Engineer: The target is a putative thioesterase from Eubacteriales: MSKWYHEKHIVEFNECDPSKTVYNSKYFVWFENSRFAIAEQVQLSSYVEKIAREQGDSIIFPVLEAECKFLLPIPMGTHLILRTKLEKPKAAKLVFKHIATGEFDGKEYAVATTTVGVLSAKNGLHMSLDDNFKKLINDYLES

The starting nanobody, numbered sequentially along its chain, is: QVQLVESGGGLVQPGRSLRLSCAASGYTISDKPMAWYRQAPGKQRELVASIRSDGKTNYADSVKGRFTISRDNGKNTVYLQMNSLKPEDTAVYYCNVPMMDYWGQGTQVTVSS

Co-folded model of the target and the binder:
């Protein structure tokens, strides 16, 4: 079952280029904010602190890949619904799917994927998730 | 080399206020989320407040209406204004960059008669 995080966003003047449509880098700021909202609900920072305290390891979550399909230009003042889901992990990667749609016109303006890794100071880039981390993610997904 | 340095903790009476500061160096906070956590003796570290790069905030239920997180990107600093302090707010308060394992060393807040 998919769990979608939803957020409303009104496109501001400072997010647009001279054509009065959104500059491509601003989409990724929206997506990052949505990933943070999910990470907070997952309680990811508390998990990282626990690992540092109990195992002496430093875990971070670098973005490995990000792609966005800019399906339609987004005019200044557009009311967006930003939807993001964390997919059930298959490996030591967190895959987020993002959709930006118009709240009132229903248009699909953009679709994106962000792939985030798990990087350990002790072990480098993880190839699989430990059972505690899998449980943390699954608890979020099933809530 | 990233450093987060908390300050502003101390001993205060119930009902009083404190303002915590977290100065960041080696890291620009303006486009990043920032958070305050706290840890009371014998308890796990818990989220108190967070602020996104766009200014959106989130608060633990126990502090809503009393605490306010803010940032000053020009000073590369995040703040926690703590009003109407209660004995149960007694803890070490930590500044954090979420998802990046950056923590300060903490500042003690003690609320006691």
């Amino acid at each position: 079952m998919s769990k979608w995080y939803h957020e409303k966003h009104i496109v501001e003047f400072n997010e647009c280029d001279p054509s009065k449509t959104v500059y491509n880098s601003k989409y990724f700021v929206w997506f990052e904010n949505s990933r943070f909202a999910i990470a907070e609900q997952v309680q990811l920072s508390s998990y990282v602190e626990k690992i540092a305290r109990e195992q002496g390891d430093s875990i971070i979550f670098p973005v490995l890949e990000a792609e966005c399909k800019f399906l339609l230009p987004i005019p200044m003042g557009t009311h967006l619904i930003l939807r993001t889901k964390l997919e059930k992990p298959k490996a030591a990667k967190l895959v987020f799917k993002h959709i930006a749609t118009g709240e009132f016109d229903g248009k699909e303006y953009a679709v994106a994927t962000t792939t985030v890794g798990v990087l350990s100071a002790k072990n480098g880039l993880h190839m699989s998730l430990d059972d505690n981390f899998k449980k943390l993610i699954n608890d979020y997904l099933e809530s | 080399q990233v450093q987060l340095v908390e300050s502003g903790g101390g001993l205060v009476q119930p009902g009083r206020s404190l303002r915590l500061s977290c100065a960041a160096s080696g890291y620009t906070i303006s486009d990043k989320p920032m958070a305050w956590y706290r840890q009371a003796p014998g308890k796990q570290r818990e989220l108190v407040a967070s602020i996104r790069s766009d200014g959106k905030t989130n608060y633990a239920d126990s502090v809503k209406g009393r605490f306010t997180i803010s940032r000053d990107n020009g000073k590369n600093t995040v703040y926690l204004q703590m009003n109407s302090l209660k004995p149960e707010d007694t803890a070490v308060y930590y500044c954090n960059v979420p998802m990046m394992d950056y923590w300060g060393q903490g500042t003690q807040v003690t609320v006691s008669s």

Analyst: All structures and binding outcomes here are computed predictions, not measurements.

Engineer: The binder's P98, in CDR3, rests against target F36. Will the target be bound less tightly after P98→Y?

Analyst: Yes, far less tightly, by prediction. No reliable binding pose emerges. Tyrosine may be too bulky here, or the loop may need proline's rigidity.

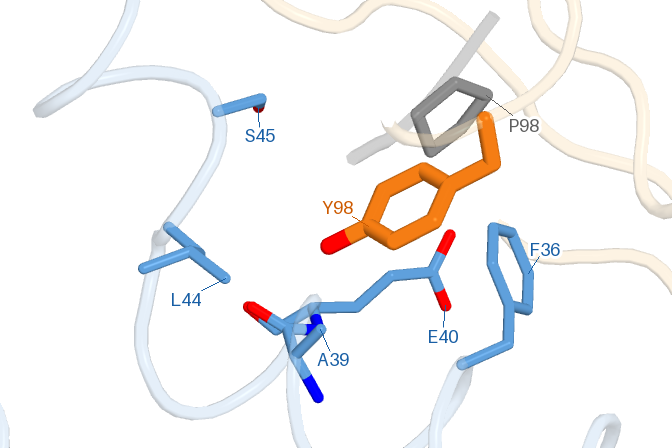
P98→Y near target F36, E40 and S45, with the old side chain gray, the new one orange and target residues blue. Here and below, any dashes link polar atoms that lie close in one sampled model; only those that persist from model to model count as bonds in the text.

Engineer: Is the binder worse than the starting design with the smaller P98→N at that F36 contact?

Analyst: Yes, it is predicted to bind far worse, again without a dependable pose. Bulk alone therefore seems an unlikely explanation, and proline's ring probably matters.

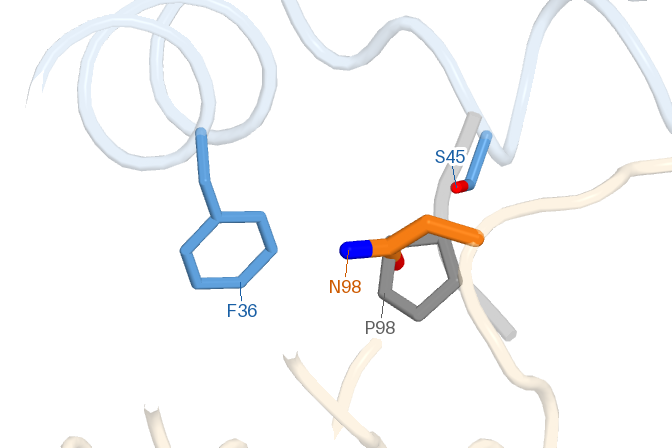
P98→N laid onto the earlier pose, beside target F36 and S45.

Engineer: In CDR2, R52 forms a salt bridge with target E7 and lies against N33 and F36. Does R52→H impair binding?

Analyst: Yes, predicted binding is severely impaired, and the variant cannot be placed with confidence. Histidine, shorter and mostly neutral, probably cannot replace the salt bridge.

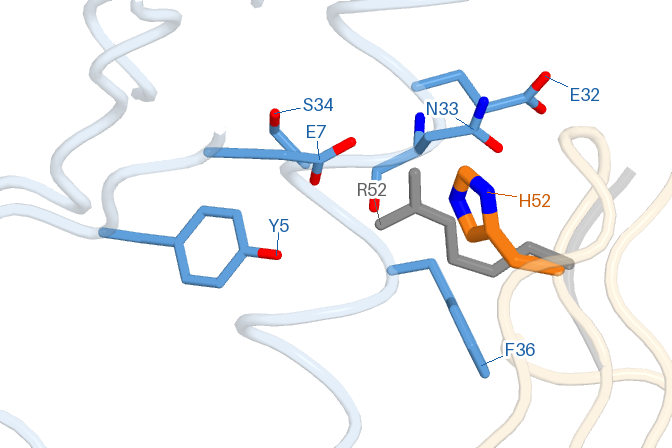
R52→H laid onto the earlier pose, near target E7, N33 and F36.

Engineer: M99 in CDR3 touches target A39, L44 and F61. Will the target be held less tightly after M99→F?

Analyst: No, more tightly in the prediction, so this becomes the working design. F99 keeps those contacts, adds target F36 and S45, and makes a backbone-to-backbone hydrogen bond with F61. The ring likely fills this largely hydrophobic patch better. Framework contacts also rearrange, and binder N58 loses its hydrogen bond to target E40.

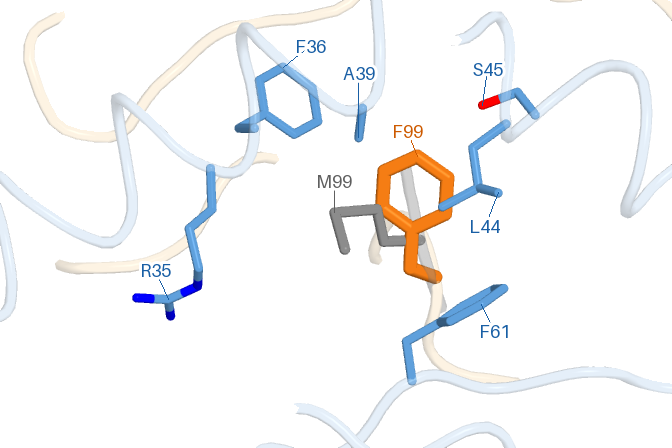
M99→F among target F36, A39, L44, S45 and F61.

Engineer: In CDR2, S50 touches target F36 and hydrogen-bonds to E40, which binder N58 now only grazes. Do S50→G and N58→Y together make a worse binder than the working design?

Analyst: Yes, a far worse one is predicted, with no trustworthy pose. Losing the serine hydroxyl or adding tyrosine's bulk could be responsible.

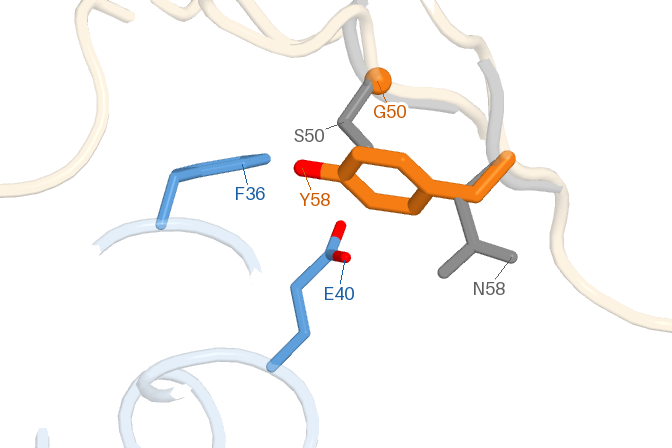
S50→G and N58→Y laid onto the earlier pose, beside target F36 and E40.

Engineer: Does P98→R, replacing the proline against target F36, impair binding?

Analyst: Yes, computed binding falls steeply, and the pose is uncertain. Aromatic, polar and charged replacements all fare badly, suggesting that proline shapes CDR3 while fitting snugly against the target.

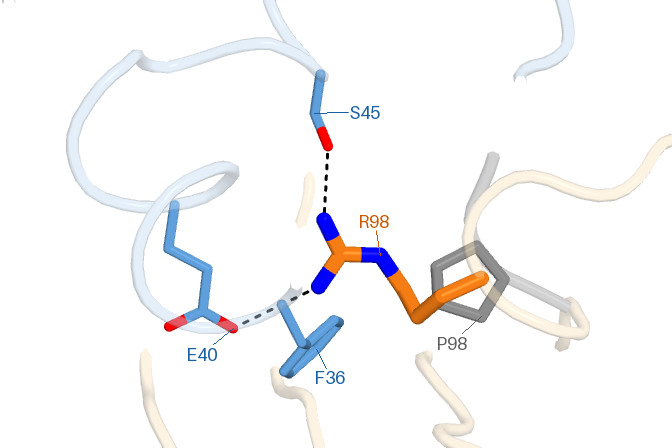
P98→R near target F36, E40 and S45.

Engineer: Binder S50 and R52 both touch target F36, and bond to E40 and E7 respectively. Will the target be bound less tightly after S50→K with R52→L?

Analyst: Yes, much weaker binding is expected, with no convincing pose. Leucine cannot form the salt bridge, and lysine may be too long for serine's space, but their effects are not separated.

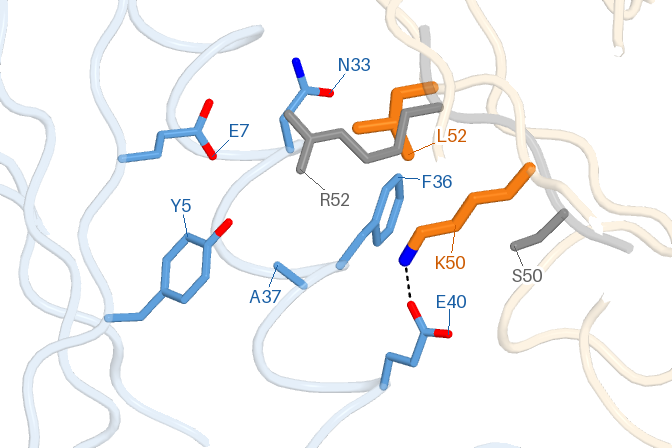
S50→K and R52→L near target E7, N33, F36 and E40.

Engineer: Binder F99 contacts target F36, A39, L44, S45 and F61. Is the binder worse after F99→Y?

Analyst: No, it is predicted to bind better, and Y99 joins the working design. It has the same partners and the same backbone hydrogen bond, so the contacts do not explain the gain.

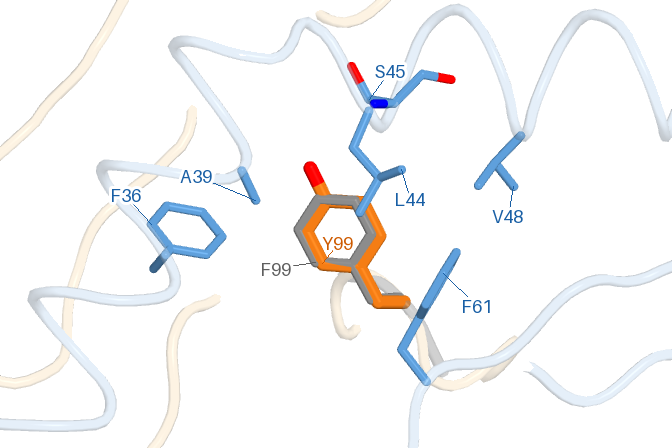
F99→Y among target F36, L44, S45, V48 and F61.

Engineer: Does Y99→P, at that same patch and backbone bond, impair binding?

Analyst: Yes, modelled binding is greatly impaired. Proline reaches only target F36 and L44. The binder shifts, gaining some framework contacts but losing others, along with the salt bridge from its K32 to target E32. Proline lacks both an aromatic ring and a backbone NH, which probably costs it the packing and the bond to target F61.

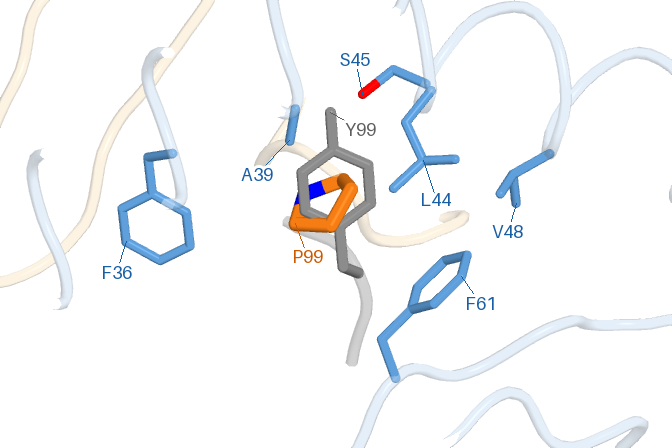
Y99→P among target F36, A39, L44 and F61.

Engineer: Binder S50 meets target F36 and E40, while D101 in CDR3 hydrogen-bonds to target S58. Will the target be held less tightly after S50→T with D101→G?

Analyst: No, more tightly, by prediction, and both mutations enter the working design. T50 keeps serine's contacts, while G101 only brushes target I60. Binder Y99 gains target V48, and binder Q44 loses a hydrogen bond to target R53. Threonine's methyl may improve packing, or glycine may let CDR3 settle, but neither can be credited alone.

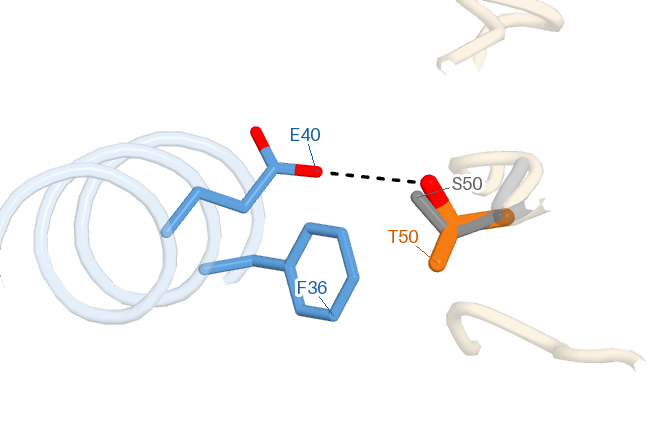
S50→T beside target F36 and E40.

Engineer: M100 in CDR3 leans on target P62. Is the binder worse than the working design after M100→W?

Analyst: Yes, it is predicted to bind worse. Tryptophan still touches P62, so the contacts offer no clear cause. Flexible methionine may simply fit this target loop better.

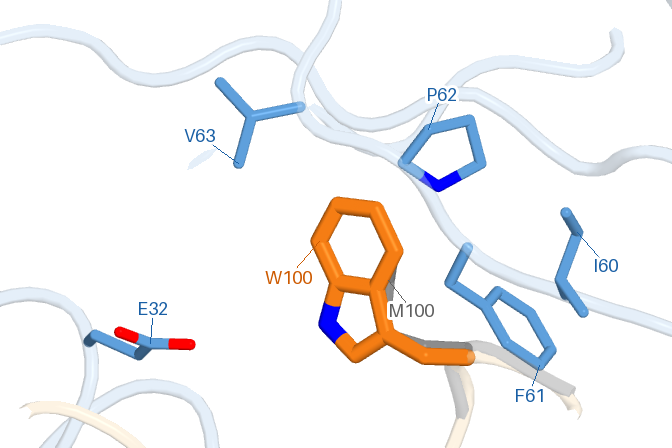
M100→W near target I60, F61, P62 and V63.

Engineer: P33 in CDR1 sits against target F36. Does P33→H impair binding?

Analyst: Yes, severely, according to the prediction. Histidine touches target N33 as well as F36, but binder K32 loses its salt bridge, and binder T50 loses both F36 and E40. The larger ring probably pushes these neighbors away from the target.

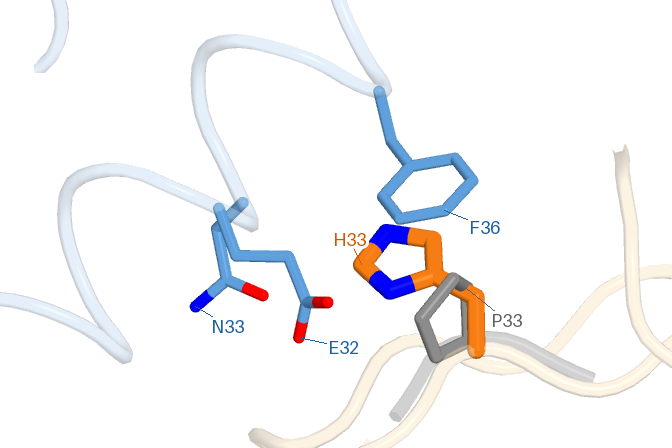
P33→H beside target E32, N33 and F36.

Engineer: Binder P33 touches target F36, and D54 in CDR2 lies near the like-charged target E7. Will the target be bound less tightly after P33→K with D54→E?

Analyst: Yes, far less tightly, as computed, and no reliable pose results. Lysine may crowd F36, and glutamate retains the unfavorable charge, so either could contribute.

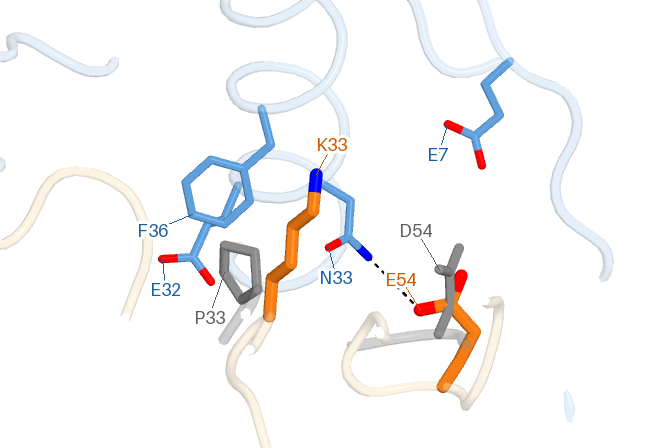
P33→K and D54→E near target E7, E32, N33 and F36.

Engineer: Is the binder worse with P33→S at that F36 contact?

Analyst: No, it is predicted to bind about the same, and the working design keeps proline. Serine still touches F36, although binder K32 loses its salt bridge. This suggests that small size matters most here, and that losing that bridge alone costs little.

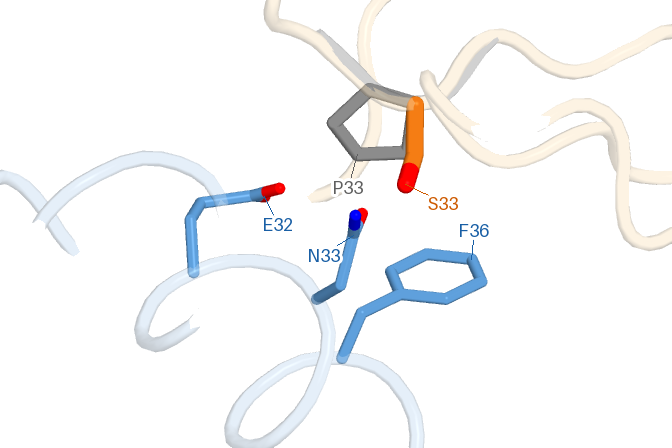
P33→S beside target E32, N33 and F36.

Engineer: Binder Y99 now contacts target F36, A39, L44, S45, V48 and F61, with hydrogen bonds to the backbones of S45 and F61. Does Y99→K impair binding?

Analyst: Yes, predicted binding is far weaker, with no dependable pose. A charged, flexible chain probably suits this hydrophobic patch poorly.

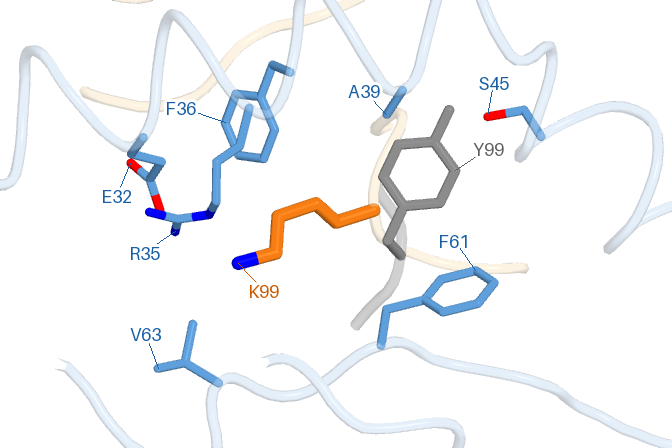
Y99→K near target F36, A39, S45 and F61.

Engineer: Which design is best overall?

Analyst: The one carrying S50→T, M99→Y and D101→G, predicted to bind far better than the start: QVQLVESGGGLVQPGRSLRLSCAASGYTISDKPMAWYRQAPGKQRELVATIRSDGKTNYADSVKGRFTISRDNGKNTVYLQMNSLKPEDTAVYYCNVPYMGYWGQGTQVTVSS

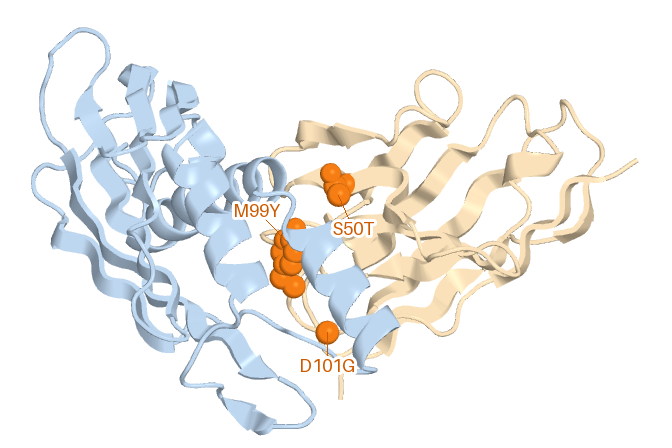
The final complex, with the target pale blue, the binder pale orange and side chains that differ from the start as orange spheres.

Engineer: What does this target want from a binder?

Analyst: The predictions favor surrounding target F36 with binder positions 33, 50, 52, 98 and 99. Position 99 does best with an aromatic ring, tyrosine ahead of phenylalanine, and a backbone able to bond to target F61. They favor proline at 98, a small residue at 33, and methionine over tryptophan at 100. At the target's acidic edge, they favor arginine at 52 for E7 and a small hydroxyl side chain at 50 for E40, with threonine's advantage seen only alongside G101. They argue against bulky residues at 33, replacing binder P98 or R52, and proline or lysine at 99.